Side-chain replacements in a minibinder for chemocyanin

A surface made largely of loops poses a mixed chemical problem. Its nonpolar side chains lie among polar groups and exposed backbone, so a binder that covers it must also make up for the water it displaces. The site considered here, on chemocyanin from Lilium longiflorum, is such a surface. The structures and binding effects described, however plausible, are computed rather than measured.

The target sequence is: VVYTVGDGGGWTFGTSGWPAGKTFRAGDVLVFKYNPAVHNVVSVPAGGYKSCTASPGSRVFKSGDDRITLSRGTNYFICSVPGHCQGGLKIAVTAA

The starting minibinder, 90 residues long, is: SLLLKRIEKAERKYVELGKEMAKDPDMPSELIRMNVSGIKILKEVKKMAKEAKTEKQKKFALREAKGLERKFEVLVEMIKEYLREKAARQ

This is the structural model for those sequences.
Amino acid sequence: VVYTVGDGGGWTFGTSGWPAGKTFRAGDVLVFKYNPAVHNVVSVPAGGYKSCTASPGSRVFKSGDDRITLSRGTNYFICSVPGHCQGGLKIAVTAA
Amino acid sequence: SLLLKRIEKAERKYVELGKEMAKDPDMPSELIRMNVSGIKILKEVKKMAKEAKTEKQKKFALREAKGLERKFEVLVEMIKEYLREKAARQ
């Protein structure tokens, strides 16, 4: 299944609750839509999600229309622009 | 428009906060970066709002503006914590 993160609102502040009530499976695709001058998408481990830290070498997406396939387990994504993750631009998506 | 007035108000708040932050030479660089980033991004959001042709584009700009207002509140709280810690060391 292909999901647009945040539905019509896209990847922006207030999107952290978007996964609630949805069922995800490994192989599902998340589409992150945003202005790349404003945000990015960083795939991070659980620790980076909790601390809002993108370690050196983290996979950074900044096309504005990123398509990311979910792995089995919990997938964590943040915006690493200063203050954005702390302001709530992060999601945790658990895929079976 | 109400959207543009909202964005411009937020930008002024960031700018004024930055002027206050600059008075403290020990202000943590991370907090300065949050402030400067907020101003830079609000200028982009203002451009998005001015160029918006569809309701989808206008709603997107509004959500970004609201997010930057929230970021401002987070920044203010972090500055308060810094100031409390600095005062405790004196």

The site comprises the target's loop residues Gly8, Gly9, Thr12, Phe13, Asn35, Ala37, Val38, His39, Val81, Pro82 and Gly83, along with the helical His84, Gln86 and Gly87. The binder meets it with its second and third helices. Each variant is made from the current lead, initially the starting design, and compared with it.

What effect does Glu64Val have on how well the binder recognises the target? Predicted recognition suffers. Glu64, on the binder's third helix, hydrogen bonds to the target's Thr12 and His39 and rests against that histidine. Valine's side chain cannot form such bonds, which may explain why the variant has no reliable modelled placement. The starting design remains the current lead.

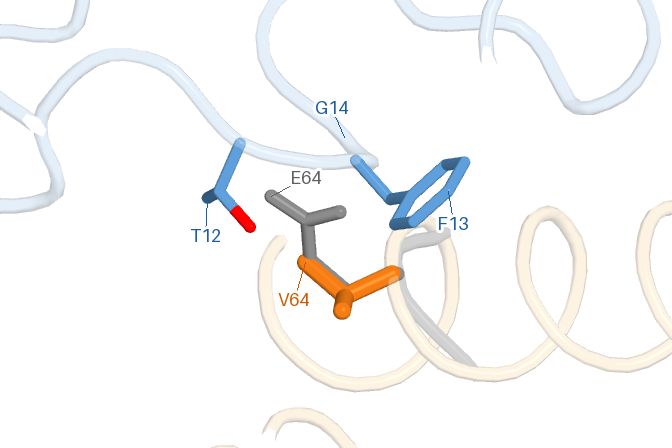
Glu64Val is shown near target Thr12, Phe13 and Gly14, with the old binder laid onto the new pose, the old side chain gray, the new one orange and the target's residues blue. Only one of the repeated predictions is pictured each time, with dashes for its possible hydrogen bonds; the text goes by what most predictions agree on, which may be fewer bonds.

What consequence do Ile41Phe and Glu64Val together have for binding? Binding is predicted to become weaker. The binder's Ile41, on the second helix, sits against target Val38, and phenylalanine puts a larger ring in its place. The resulting complex is too uncertain to show where that ring goes. Since Glu64Val is unfavorable alone, the pair says little about Ile41Phe, and neither is kept.

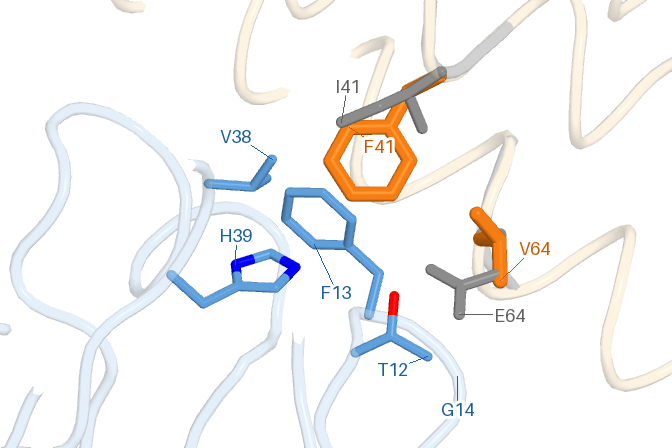
Ile41Phe and Glu64Val are overlaid on the old binder, with target Thr12, Phe13, Val38 and His39.

Would Glu64Leu likely compromise the binder's hold on the target? Yes, the hold is expected to loosen. Leucine is closer to glutamate in size than valine is, but it too offers no polar partner for the target's Thr12 and His39, and no dependable binding arrangement emerges. Nonpolar bulk seems a poor substitute for the carboxylate, so the binder keeps Glu64.

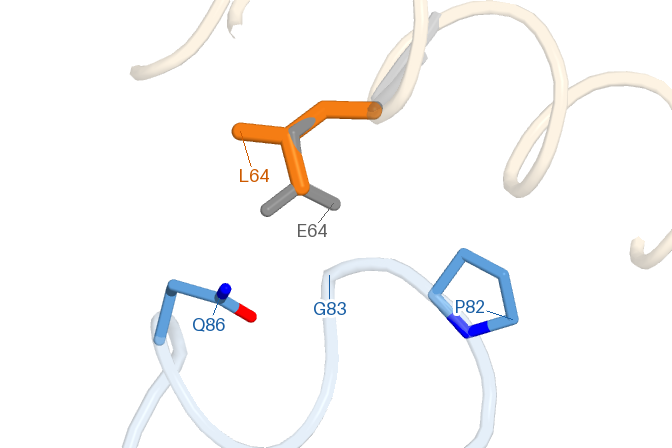
Glu64Leu is overlaid on the old binder, with target Pro82, Gly83 and Gln86.

Would the variant carrying Phe60Thr and Gly67Ile hurt the binder's grip? Yes, it would weaken the modelled binding. On the binder's third helix, Phe60 only brushes target Gly9, Tyr34 and Asn35, while Gly67 grazes target Phe13. The variant cannot be placed with confidence. Isoleucine may crowd a spot where glycine lets the helix approach closely, but the effects of the two replacements cannot be separated, and both are dropped.

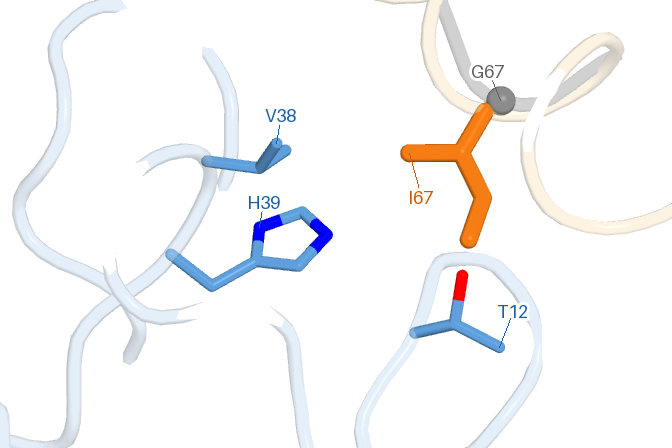
Gly67Ile is overlaid on the old binder, with target Thr12, Val38 and His39.

Compared with the current lead, does the version with Arg33Ala and Glu44Val bind better? Yes, predicted binding improves greatly. Both positions lie on the binder's second helix. Arg33 hardly meets target Pro82, whereas alanine settles against its ring. Glu44 lies against target Ala37, and valine keeps that contact while also reaching target Val38. Compact nonpolar side chains plausibly suit these nonpolar patches better than charged ones, which are costly to take out of water. Neither replacement can be credited alone, and both pass into the new current lead.

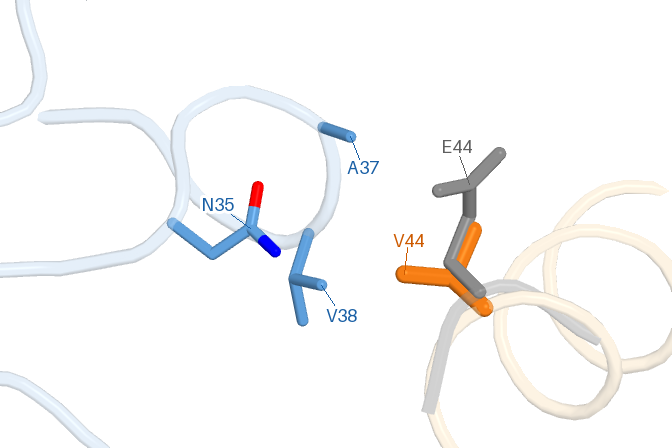
Glu44Val is shown with target Asn35, Ala37 and Val38.

How is the impact of Phe60Gln on binding best described? The prediction is strongly positive. In the current lead, the binder's Phe60 rests on target Thr12, while glutamine only skims target Gly9 and Thr12. Elsewhere, binder Glu30 gains a hydrogen bond to target Gln86, and binder Arg63 loses its hydrogen bonds to the target's Thr15 and Phe13 backbone. Removing the ring may let the binder settle differently, though these contacts do not readily explain so large a gain. Phe60Gln is carried forward.

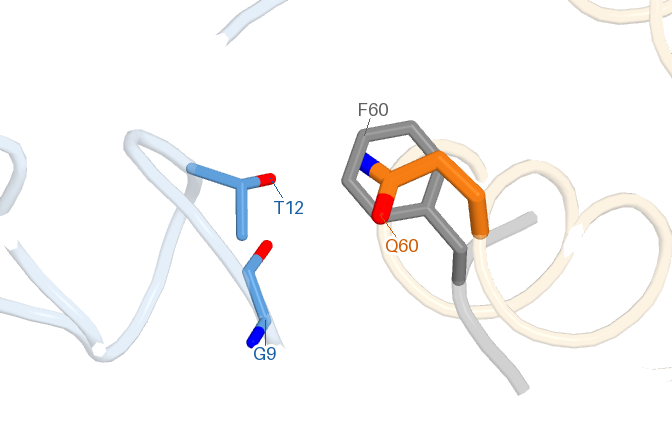
Phe60Gln is shown with target Gly9 and Thr12.

How does Ile41Tyr affect recognition of the target? Recognition is computed to suffer. Where isoleucine meets target Val38, tyrosine spreads across target Phe13, Val38 and His84. The binder's Gln60 also gains a hydrogen bond to the backbone of target Gly9, and its Arg63 and Arg70 pick up packing contacts. However, the bond from binder Glu30 to target Gln86 disappears, binder Val44 leaves target Ala37, and binder Leu68 leaves target Phe13. The larger ring appears to win its contacts by unseating others, and Ile41 stays.

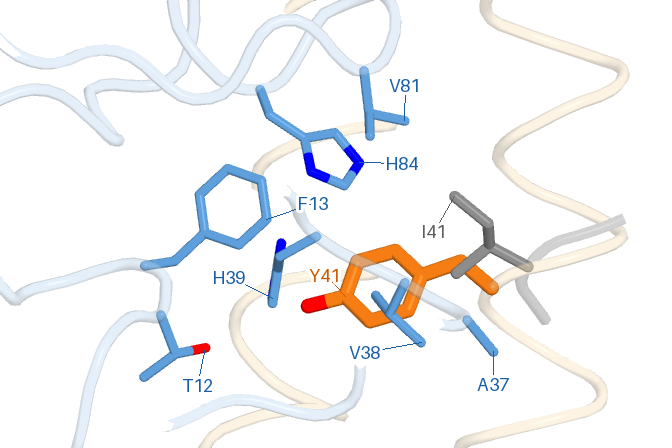
Ile41Tyr is shown among target residues including Phe13, Val38, His39 and His84.

What follows for binding from combining Lys71Trp with Val74Ala? Predicted binding becomes much weaker. On the binder's third helix, Lys71 hydrogen bonds to the target's His84 and Pro82 backbone and lies along its Gly83 and His84, while binder Val74 leans on target Gln86. No trustworthy pose is found after the change. Tryptophan may be too bulky, alanine may leave a gap, or both may matter. Neither replacement is retained.

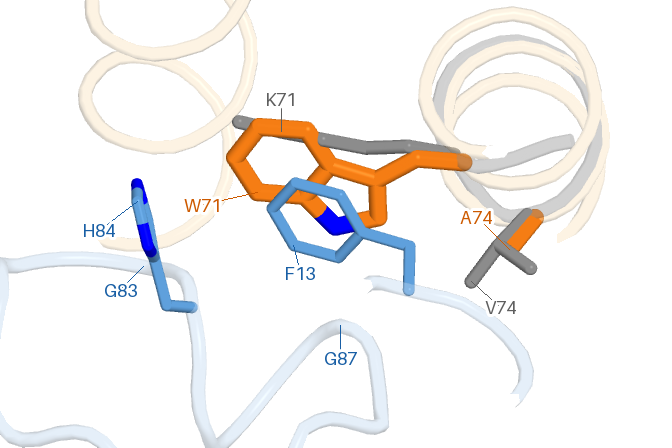
Lys71Trp and Val74Ala are overlaid on the old binder, with target Phe13, Gly83, His84 and Gly87.

Is Ser37Asn likely to compromise the binder's hold? Yes, the modelled hold weakens. Serine and asparagine at this position on the binder's second helix both sit against target Pro82, but in the variant, binder Val44 loses its contact with target Ala37. One possible reading is that the larger amide nudges the helix away without gaining a hydrogen bond in return. The current lead keeps its serine.

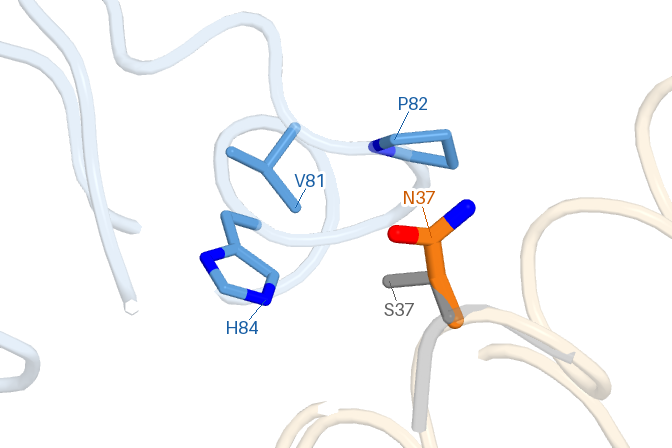
Ser37Asn is shown with target Val81, Pro82 and His84.

Would Met34Leu together with Gly67Trp hurt the grip on the target? Yes, the grip is predicted to weaken sharply. The binder's Met34, on the second helix, covers target Pro82 and Gly83, and its Gly67 lies just within reach of target Phe13. The variant's position on the target is unresolved. Branched leucine may fit less well than flexible methionine, and tryptophan needs far more room than glycine. Crowding at binder position 67 would also fit the Gly67Ile result, but neither variant isolates that effect. Both replacements are set aside.

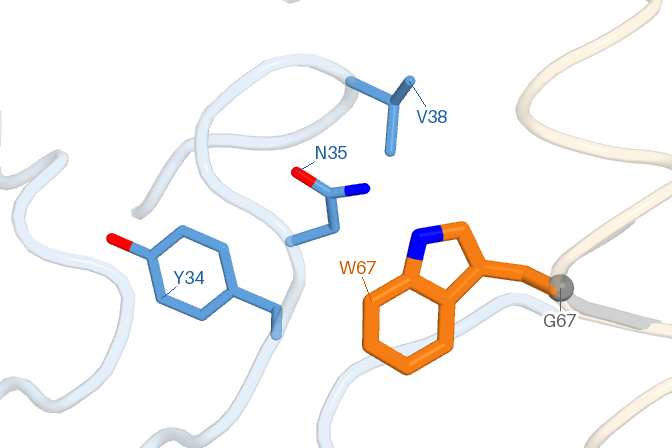
Gly67Trp is overlaid on the old binder, with target Tyr34, Asn35 and Val38.

Set beside the current lead, does the Leu68Phe version have improved binding? No, computed binding is on a par. Leu68, on the binder's third helix, contacts target Phe13, and phenylalanine extends to target Val38 and His84 as well. Meanwhile, the hydrogen bonds from binder Glu30 to target Gln86 and from binder Lys71 to target His84 are lost. The broader packing and the polar losses may roughly cancel, and the current lead is unchanged.

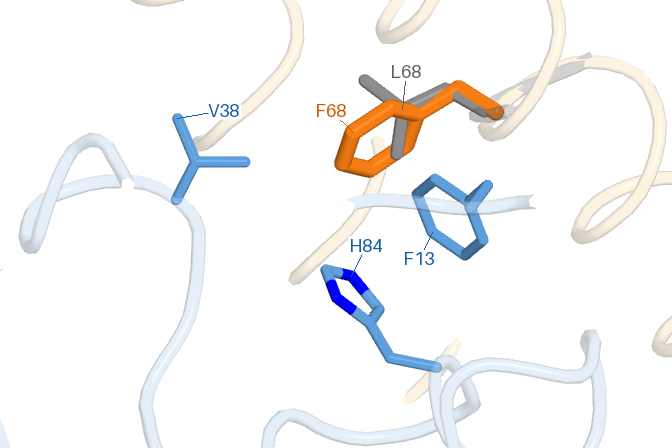
Leu68Phe is shown with target Phe13, Val38 and His84.

What is the impact of Ala33Ile and Arg70Val on binding? It is predicted to be negligible. Isoleucine at binder position 33 rests on target Pro82, as alanine does. On the binder's third helix, Arg70 makes only glancing contact with target Phe13 and Gly14, and valine is similarly marginal beside target Gly87. Binder Glu30 loses its bond to target Gln86 and binder Leu68 its packing against target Phe13, with little apparent net cost. The pair seems tolerated but is not adopted.

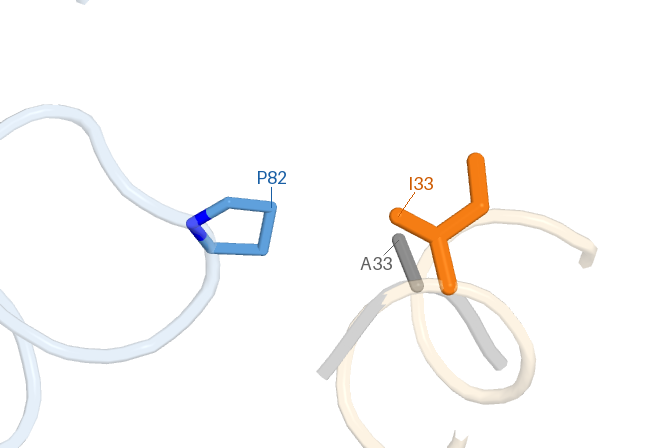
Ala33Ile is shown with target Pro82.

What does Glu64Gln do to the binder's recognition of the target? Predicted recognition suffers badly. Glutamine has nearly the shape of glutamate, but it is neutral and trades an oxygen that accepts hydrogen bonds for a nitrogen that donates them. Where glutamate bonds to target Thr12 and His39, the variant yields no credible complex. Taken with the valine and leucine results, this suggests that the carboxylate itself matters. The binder's Glu64 is retained.

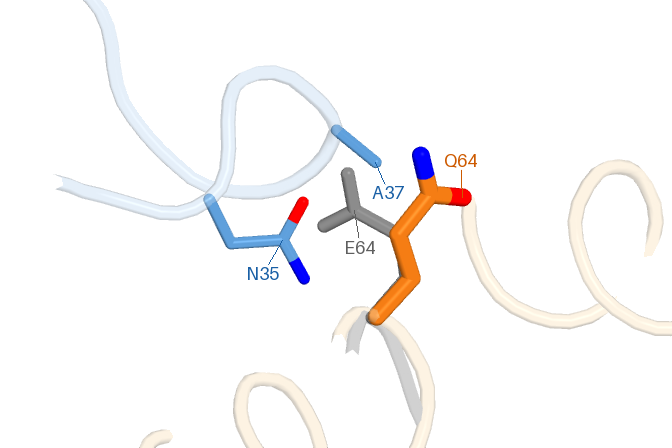
Glu64Gln is overlaid on the old binder, with target Asn35 and Ala37.

What consequence does Lys71Val have for binding? Binding is expected to become much stronger. Valine gives up lysine's hydrogen bonds to the target's His84 and Pro82 backbone, but it stays against target Gly83 and His84 and adds target Phe13. The binder's Ile41 now reaches target His84 too. Lysine's bonds may not repay the cost of partly burying its charge, whereas a small nonpolar group fits beside the target's rings. Limited room would also be consistent with the earlier tryptophan variant, although that carries a second replacement. Lys71Val joins the current lead.

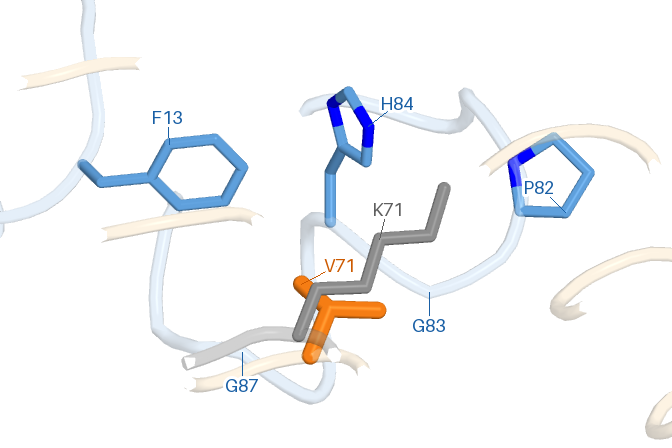
Lys71Val is shown with target Phe13, Pro82, Gly83, His84 and Gly87.

Would Leu68Ile with Arg70Tyr compromise the hold on the target? That is unlikely, as the predicted hold stays about the same. In the current lead, binder Leu68 only brushes target Phe13 and His84, and binder Arg70 scarcely reaches target Gly87. Isoleucine and tyrosine make these contacts fuller, and binder Arg63 regains its hydrogen bonds to the target's Thr15 and Phe13 backbone. The contacts do not explain why no benefit follows, and neither replacement is kept.

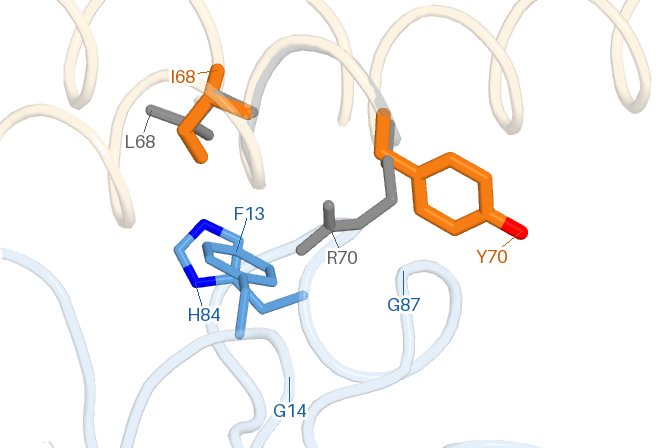
Leu68Ile and Arg70Tyr are shown with target Phe13, Gly14, His84 and Gly87.

The best design overall carries Arg33Ala, Glu44Val, Phe60Gln and Lys71Val. Its interface is modelled with confidence, and its predicted binding is far better than that of the starting design.

Its sequence is: SLLLKRIEKAERKYVELGKEMAKDPDMPSELIAMNVSGIKILKVVKKMAKEAKTEKQKKQALREAKGLERVFEVLVEMIKEYLREKAARQ

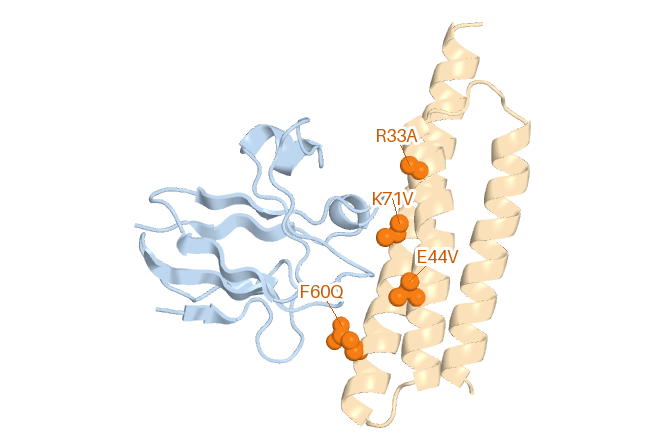
The whole final complex is shown with the target pale blue, the binder pale orange and the side chains that differ from the start as orange spheres.

What, then, does this target want from a binder? The predictions favor a charged anchor amid compact nonpolar contacts. The anchor is the binder's Glu64, bonded to target Thr12 and His39. On the binder's second helix, they favor Ala33, Met34 and a small Ser37 around target Pro82, with Ile41 against target Val38 and His84, and Val44 against target Ala37 and Val38. On the third helix, they favor Val71 beside target Phe13, Gly83 and His84, and glutamine over phenylalanine at position 60. Binder Val74 and Glu30 meet target Gln86, although some variants lose the Glu30 hydrogen bond without a predicted penalty. Binder positions 33, 68 and 70 appear to allow some variety.

The predictions argue against removing the carboxylate at binder position 64, even for glutamine, and against tyrosine at 41 or asparagine at 37. More tentatively, because the evidence comes from paired replacements, they also disfavor charged side chains at 33 and 44, bulk at 67 and tryptophan at 71. On this surface, matching the size and polarity of each patch appears to count for more than adding contacts.